# Side-chain chemistry of an antibody interface with a CBS domain-containing protein

The site considered here, on a CBS domain-containing protein from Alphaproteobacteria, mixes hydrophobic side chains with acidic and basic ones. An antibody Fv must cover the former without stranding the latter, since a polar group that loses its water needs a new partner. All structures and binding effects below are computed, not measured.

Target sequence: MSRDVEFIEAHASAQDAAILMGEIEVGALPVGTAERLDGIVTDRDLLYRVVARGRDPSTVSVKEVASRPVLTCGPEDTLRVAMDLMIANYVRRLPVVDGAGAVVGWLTLADISRHLLVEDAALQSVLQALTEGSEGP

Starting design: VH: EVQLLESGGGLVQPGGSLRLSCAASGFTLSSYVMNWVRQAPGKGLEWVSSIEGSLDTTYYADSVKGRFTISRDNSKNTLYLQMNSLRAEDTAVYYCAGGRVYTGMAVWGQGTTVTVSS VL: DIQMTQSPSSLSASVGDRVTITCRSSQRIGTNVNWYQQKPGKAPKLLIFVALKLASGVPSRFRGSGSETDFTLTISGLQPEDSATYYCQQQQDHPYTFGGGTKVEIK

This is the structural model for those sequences.
């Protein structure tokens, strides 16, 4: 699970988003700030909504191509709900928000896969720990 | 407590104008997607307009585009709907509603009534 | 525009019954559907968002399910206070369209 979250602003170009994804080796970026999540943009959004449509990525804004719905997981979500959301929306990652709505990390399909042989309670404990805030110093 | 309170409704003739206000308390209005939703007498809910994001991006239903303007004043924590060139079919209860981009409209006001008639 | 077709338009049921309301979209929208409850003379209240997630403070007898084009709101163990009109709403694309509503009455 990643707790280092880099954001991209909504007015940034699709090209800027692609460059940042490559530089930090991620397939998705939260749009906005940690205190205000405006959306999510993925490498698939760029592929399907910019490249496949023959658009100039330097002229297309992130907000124009960002994913809908904006999906998150939080303290009240079960791991089953998170998995169902990923499956139904064909996404492999969800931003993790805490009780105040701040983005504190990512839950990936890879994270869930590493724990597939664990009981549902253990998986739910991991999700709960991610959403209840940081550990003490 | 999170609250929204609409005001500014009333009786107006066709072609007239009204400005609706929605005062927010208990949360920062600029951190939410804010909407106007209306309901004609005896009818269902109809989305009218949204304002969202750090850039105050606005969206409108086709039925109101060019006539209505959504805006917000973050210093007063207040959402507005300027309604111009009003028509009889704009008669409705107008709700202010909003939430985080990753929820639905989690917070609703009680509504303000707009009546457009001769 | 994405159309939301809600059914039935009304139903009558007894306390304790299981009630199912459906909503169909004209396009595939993943789970980007919200459900609202509205009692007479009151503002709507969010029940379910992103098809599957229960809003804060909503009783667990409410459950959302479905994806893509077919969505369901289920009330298990209907209570007198559940007498209301229920609306689905898509949030995939503007305009954010609502279903026509389902009026639930208690026998």
């Amino acid at each position: 699970m990643s707790r280092d979250v880099e954001f991209i602003e909504a007015h940034a170009s699709a090209q800027d988003a692609a460059i940042l994804m490559g530089e930090i080796e991620v397939g998705a970026l939260p749009v906005g700030t940690a205190e205000r999540l405006d959306g999510i943009v993925t490498d698939r959004d760029l592929l399907y909504r910019v490249v496949a449509r023959g658009r100039d990525p330097s002229t297309v804004s992130v907000k124009e191509v960002a994913s809908r719905p904006v999906l998150t997981c939080g303290p009240e979500d079960t791991l089953r709900v998170a998995m169902d959301l990923m499956i139904a929306n064909y996404v492999r990652r969800l931003p993790v928000v805490d009780g105040a709505g701040a983005v504190v990390g990512w839950l990936t399909l890879a994270d869930i896969s590493r724990h597939l042989l664990v009981e549902d309670a253990a998986l739910q404990s991991v999700l709960q720990a991610l959403t209840e805030g940081s550990e003490g110093p | 407590e999170v609250q929204l309170l609409e005001s500014g409704g009333g009786l107006v003739q066709p072609g007239g104008s009204l400005r609706l206000s929605c005062a927010a308390s208990g949360f920062t209005l600029s951190s939410y997607v804010m909407n106007w939703v209306r309901q004609a007498p005896g009818k269902g809910l109809e989305w009218v307009s949204s304002i969202e994001g750090s850039l105050d991006t606005t969206y409108y239903a086709d039925s109101v585009k060019g006539r209505f303007t959504i805006s917000r004043d973050n210093s007063k924590n207040t959402l507005y709907l300027q309604m111009n060139s009003l028509r009889a079919e704009d008669t409705a209860v107008y709700y202010c509603a909003g939430g985080r981009v990753y929820t639905g409209m989690a917070v609703w006001g009680q509504g303000t009534t707009v009546t457009v008639s001769s | 525009d994405i159309q939301m077709t809600q059914s039935p338009s009304s139903l009558s049921a007894s306390v304790g019954d299981r009630v199912t309301i459906t909503c169909r979209s004209s396009q595939r929208i993943g789970t980007n559907v919200n459900w609202y409850q509205q009692k007479p003379g009151k503002a709507p209240k969010l029940l379910i968002f992103v098809a599957l997630k229960l809003a804060s403070g909503v009783p667990s007898r409410f459950r959302g399910s479905g994806s893509e084009t077919d969505f369901t709101l289920t009330i298990s163990g209907l209570q007198p206070e559940d007498s209301a009109t229920y609306y689905c709403q898509q949030q995939q694309d503007h305009p954010y369209t609502f279903g026509g509503g389902t009026k639930v009455e208690i026998k």

Numbering is sequential along each chain. Binder residues carry the prefix VH or VL, and unprefixed residues belong to the target. Each trial is compared with the working design, the best up to that point.

## 1. VH positions 30 and 100

The sequence containing VH Ser30 to Asp and VH Arg100 to Met is predicted to bind more loosely, and is set aside. VH Asp30 keeps the backbone hydrogen bond to Arg36, but VH Met100 only grazes Ala100, whose backbone the arginine hydrogen-bonded. Losing that donor probably outweighs a new contact between VH Leu55 and Lys63.

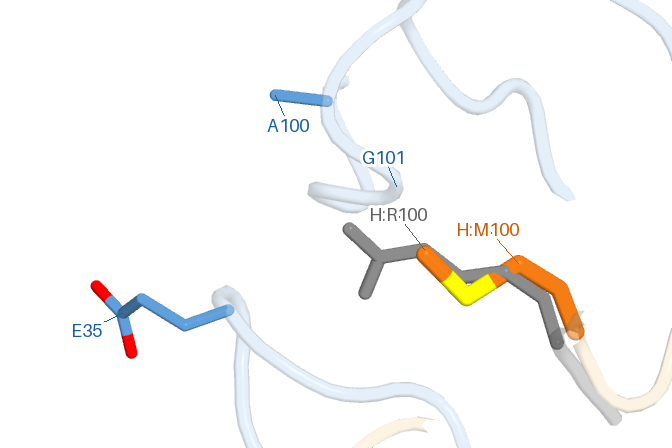
VH Arg100 to Met beside Glu35, Ala100 and Gly101, with the old side chain gray, the new one orange and target residues blue. Only one of the repeated predictions is pictured each time, with dashes for its possible hydrogen bonds; the text follows the consensus of the predictions, so the two can differ.

## 2. VH positions 31 and 101, VL position 31

Together, VH Ser31 to Thr, VH Val101 to Ile and VL Thr31 to Tyr push predicted binding sharply downward, and are dropped. VH Ser31 hardly reaches Arg36, whereas VH Val101 rests on Leu37, Asp38 and Val70, and VL Thr31 hydrogen-bonds to Asn89. Added bulk may crowd these latter sites, but the variant cannot be placed reliably enough to tell.

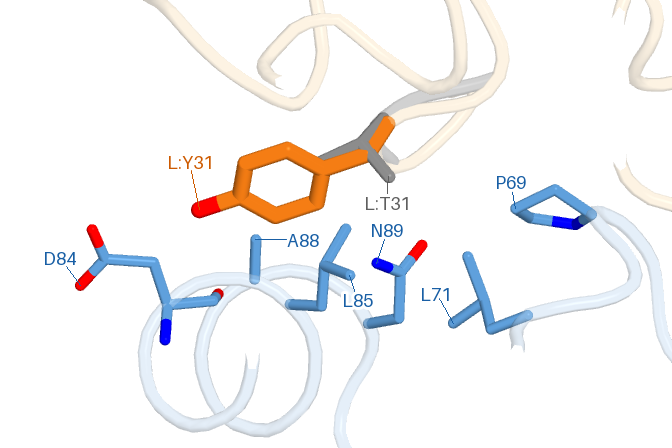
VL Thr31 to Tyr, overlaid on the earlier design's pose, near Leu85, Ala88 and Asn89.

## 3. VH positions 54 and 59

For VH Ser54 to Pro with VH Tyr59 to Asp, the prediction is weaker binding, so neither is kept. The serine only brushes Arg36 and Asp38, and the tyrosine has no consistent partner. With the new complex uncertain, contacts do not explain the decline, although proline could distort CDR-H2.

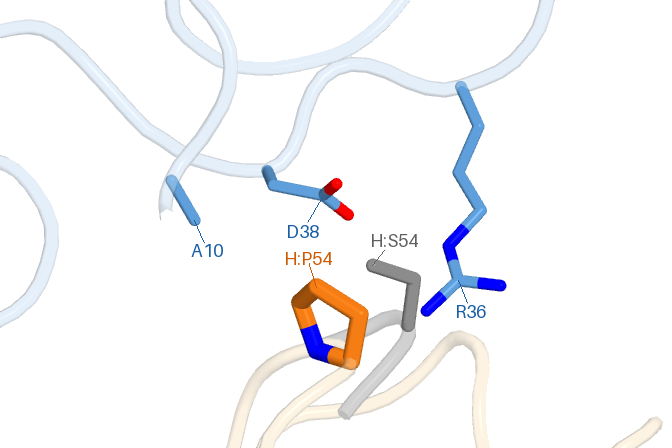
VH Ser54 to Pro near Ala10, Arg36 and Asp38.

## 4. VH positions 53 and 55

The variant carrying VH Gly53 to Ser and VH Leu55 to Lys is expected to bind far more loosely, and is discarded. No dependable complex emerges. The glycine lies near Arg36 and Asp38, perhaps with little room for a side chain, while lysine trades the leucine's packing on Ala10 and His11 for a positive charge near Lys63.

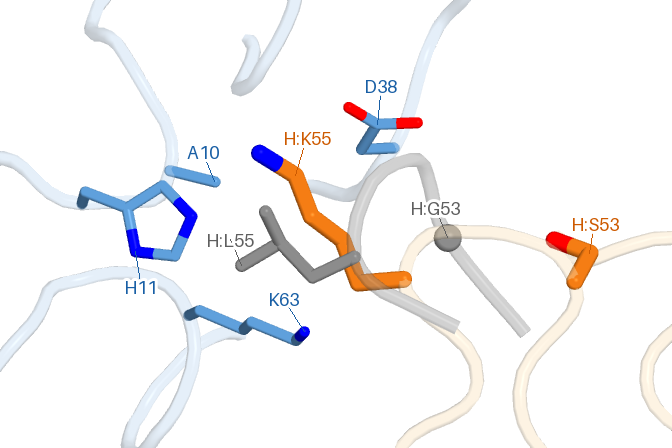
VH Leu55 to Lys and VH Gly53 to Ser, with Ala10, His11, Asp38 and Lys63.

## 5. VH position 54, VL positions 31 and 32

Combining VH Ser54 to Tyr, VL Thr31 to Gln and VL Asn32 to Tyr lowers computed binding steeply, leaving the working design unchanged. The new contacts are unresolved. All three side chains grow, which might disturb the hydrogen bonding of VL Thr31 to Asn89 or the fit of VL Asn32 against Pro69.

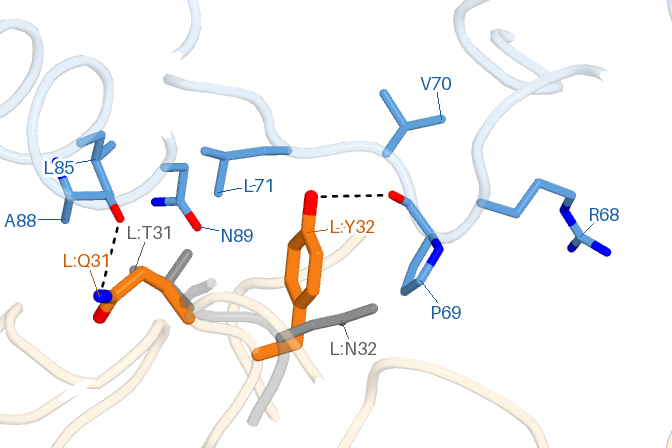
VL Thr31 to Gln and VL Asn32 to Tyr near Pro69, Leu71 and Asn89.

## 6. VH position 57, VL position 30

With VH Thr57 to Asp and VL Gly30 to Arg, predicted binding is up, and both enter the working design. The aspartate turns a hydrogen bond with Lys63 into a salt bridge. Where glycine scarcely met Ala88 and Asn89, arginine lies against Pro69 and Asn89 and hydrogen-bonds to the latter's backbone. Charge pairing and longer reach may both contribute.

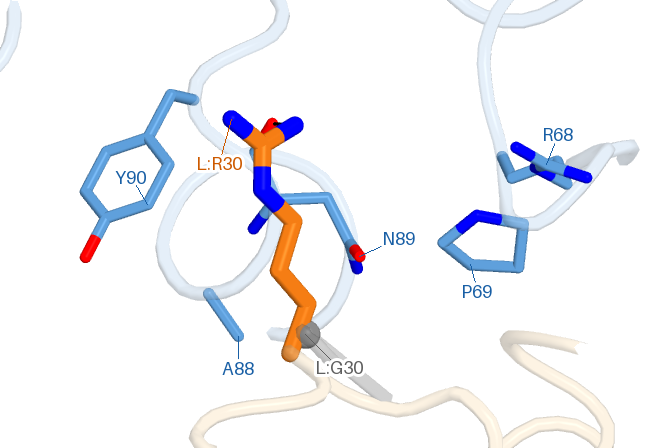
VL Gly30 to Arg beside Pro69, Ala88 and Asn89.

## 7. VL positions 30 and 52

The sequence containing VL Arg30 to Thr and VL Leu52 to Asp is predicted to bind much more weakly, and is not retained. Its placement is uncertain. Threonine is probably too short to reproduce the arginine's contacts, and aspartate puts a negative charge where leucine rested on Asp84 and Leu85, inviting repulsion.

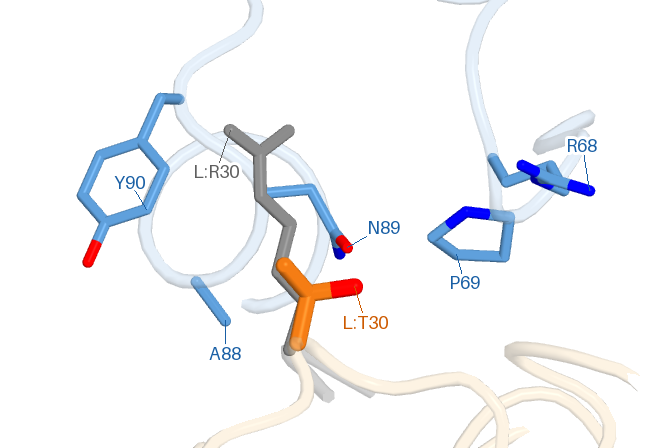
VL Arg30 to Thr, overlaid on the earlier design's pose, near Pro69, Asn89 and Tyr90.

## 8. VH position 31, VL positions 32 and 92

Jointly, VH Ser31 to His, VL Asn32 to Phe and VL Gln92 to Phe push predicted binding upward, and all are carried forward. VL Phe32 extends the asparagine's contact with Pro69 across Val70 and Leu71. VL Phe92 also meets Pro69, whereas glutamine only skimmed Arg68. VH His31 settles against Glu35, and VH Ser54 gains hydrogen bonding to Asp38.

Some packing by VH Val101, VH Tyr102 and VL Val50 is lost. Covering the hydrophobic stretch with aromatic rings plausibly compensates, though no substitution is tested alone.

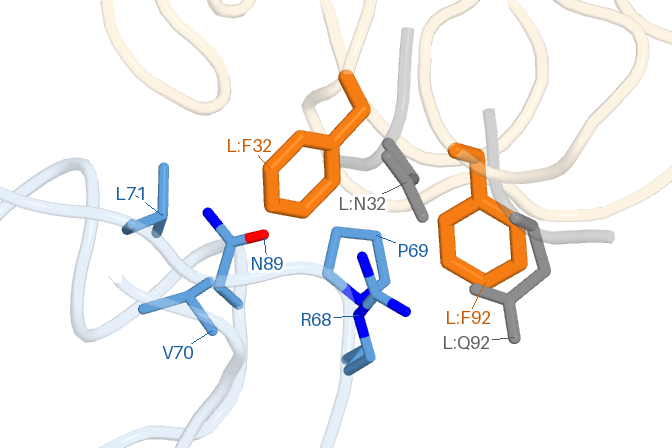
VL Asn32 to Phe and VL Gln92 to Phe beside Arg68, Pro69, Val70 and Leu71.

## 9. VH position 54, VL positions 32 and 52

For VH Ser54 to Phe, VL Phe32 to Gln and VL Leu52 to Asp, computed binding is far down, and the set is rejected. No reliable structure results. The substitutions remove the hydroxyl that bonds to Asp38, the ring covering Pro69 to Leu71, and a hydrophobic partner for Leu85. Any of these losses could be responsible.

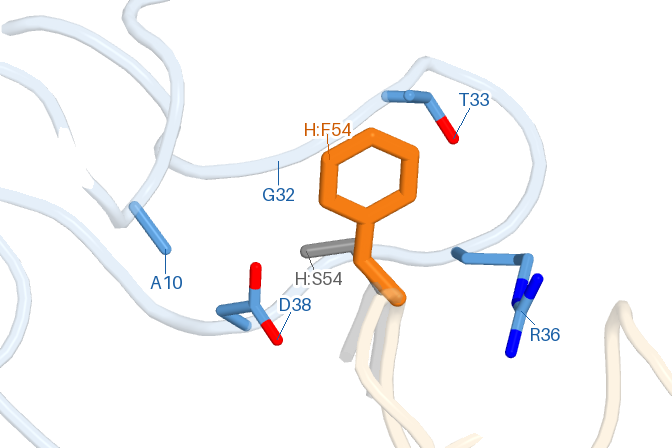
VH Ser54 to Phe, overlaid on the earlier design's pose, near Arg36 and Asp38.

## 10. VH position 55, VL positions 30 and 31

The variant with VH Leu55 to Val, VL Arg30 to Lys and VL Thr31 to Asp is expected to bind far less tightly, and is abandoned. Its interface is unresolved. Valine may fall short of Ala10, His11 and Lys63. Lysine retains the charge but lacks the guanidinium group of a residue now bonding to the Pro69 backbone, and aspartate lacks the threonine's hydroxyl beside Asn89.

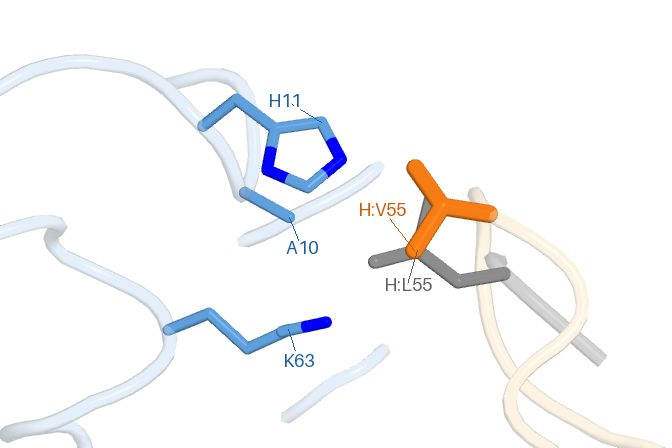
VH Leu55 to Val with Ala10, His11 and Lys63.

## 11. VH positions 53, 100 and 102

Together, VH Gly53 to Asp, VH Arg100 to Asn and VH Tyr102 to Met drive predicted binding strongly downward, so none is kept. VH Asp53 gains a salt bridge with Arg68, but gives up the glycine's backbone bond to Arg36 and presses against the like-charged Asp38. VH Asn100 loses the bond to Ala100, and VH Met102 meets Thr72 instead of Pro69 and Val70.

VH His31 also leaves Glu35, and VL Arg30 loses its bond to Pro69. The new salt bridge apparently cannot repay these losses.

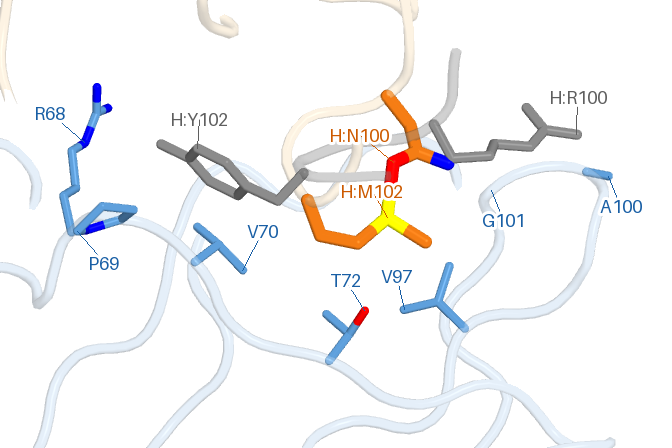
VH Tyr102 to Met and VH Arg100 to Asn near Pro69, Val70, Thr72, Ala100 and Gly101.

## 12. VH positions 56 and 102, VL position 32

With VH Asp56 to Gly, VH Tyr102 to Leu and VL Phe32 to Tyr, the prediction is a large drop in binding, and the working design stands. The complex cannot be modelled with confidence. Glycine necessarily forfeits the salt bridge with Arg36, while the other substitutions alter the packing on Pro69 and Val70. The added hydroxyl of VL Tyr32 may be costly to bury there.

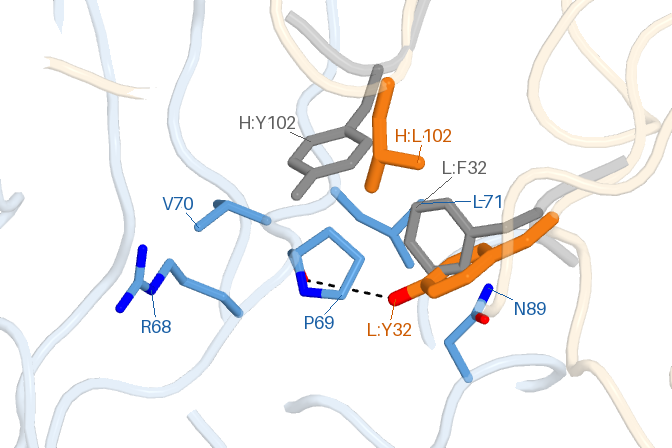
VL Phe32 to Tyr and VH Tyr102 to Leu beside Pro69, Val70 and Leu71.

## 13. VH position 101, VL positions 30 and 53

The sequence containing VH Val101 to Ser, VL Arg30 to His and VL Lys53 to His is predicted to bind much more loosely, and is discarded. No trustworthy binding arrangement is found. Histidine, short and mostly neutral, is unlikely to replace either the arginine's reach or the lysine's salt bridge with Asp77 and bond to the Thr72 backbone. Serine also offers Leu37 less hydrophobic surface than valine.

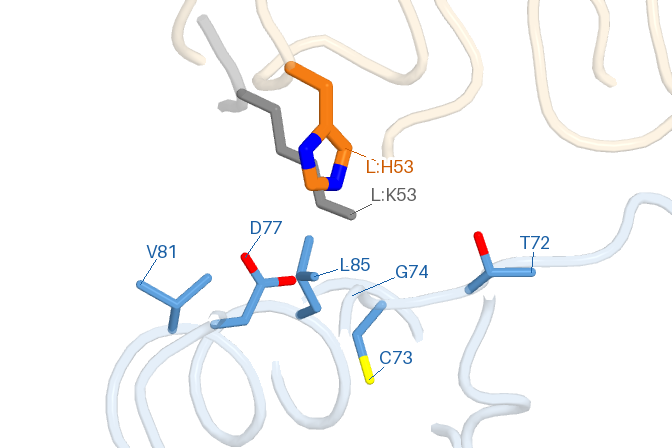
VL Lys53 to His near Thr72, Asp77 and Val81.

## 14. VH position 102, VL positions 52 and 93

Combining VH Tyr102 to Asp, VL Leu52 to Ile and VL Asp93 to Glu moves predicted binding upward, and all are adopted. In place of the tyrosine's packing on Pro69 and Val70, VH Asp102 lies against Leu71 and Thr72 and hydrogen-bonds to the threonine's side chain and backbone. VL Ile52 preserves the contact with Leu85, and VL position 93 has no lasting partner in either form.

VH Val101 shifts from Leu37 to Val70, VL Thr31 reaches Leu85, and VL Arg30 loses its bond to Pro69. The bonds to Thr72, which methionine and leucine side chains cannot supply, are a plausible but unisolated source of the gain.

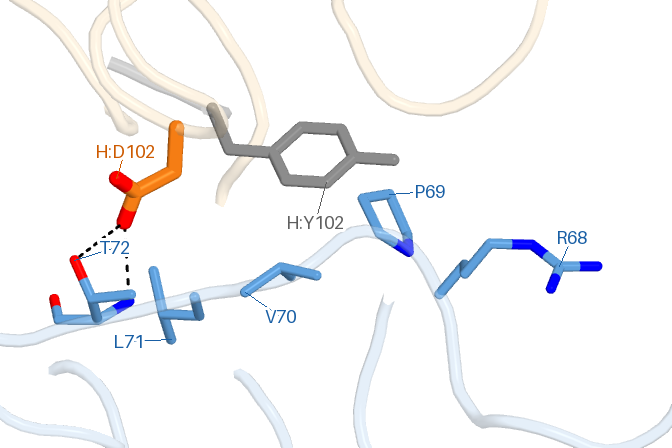
VH Tyr102 to Asp beside Pro69, Val70, Leu71 and Thr72.

## The resulting design

The best design combines the substitutions of trials 6, 8 and 14. It is predicted to bind far better than the starting design, with a confidently modelled interface.

Final design: VH: EVQLLESGGGLVQPGGSLRLSCAASGFTLSHYVMNWVRQAPGKGLEWVSSIEGSLDDTYYADSVKGRFTISRDNSKNTLYLQMNSLRAEDTAVYYCAGGRVDTGMAVWGQGTTVTVSS VL: DIQMTQSPSSLSASVGDRVTITCRSSQRIRTFVNWYQQKPGKAPKLLIFVAIKLASGVPSRFRGSGSETDFTLTISGLQPEDSATYYCQQQFEHPYTFGGGTKVEIK

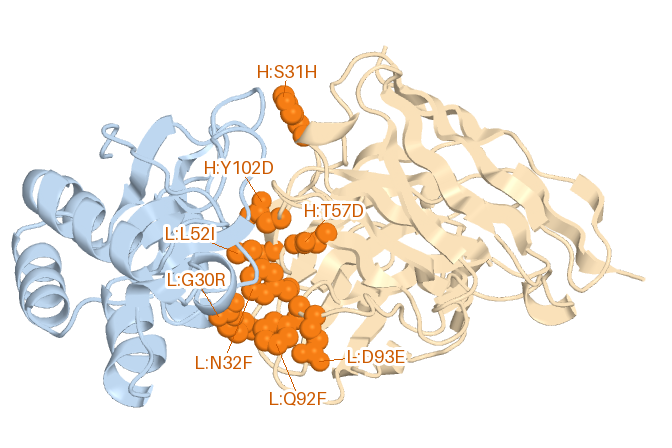
The whole final complex, with the target pale blue, the binder pale orange and side chains that differ from the start as orange spheres.

## What the target asks of a binder

The predictions favor a hydrophobic center, with phenylalanine at VL 32 and VL 92 over the stretch from Pro69 to Leu71. Aliphatic side chains suit VH 101 on Val70, VL 52 on Leu85, and VH 55 on Ala10 and His11.

Around this center, they favor matched polar partners: VH Asp56 for Arg36, VH Asp57 for Lys63, VL Lys53 for Asp77, VH Ser54 for Asp38 and VH Asp102 for Thr72. VL Arg30 and VL Thr31 engage Asn89, and VH Arg100 reaches the Ala100 backbone.

Because every trial changes several residues, the cautions are provisional. The predictions disfavor enlarging VH Gly53, VH Ser54 or VL Thr31, placing an acid at VL 52, putting tyrosine or glutamine at VL 32, and exchanging either of those arginines for a shorter side chain.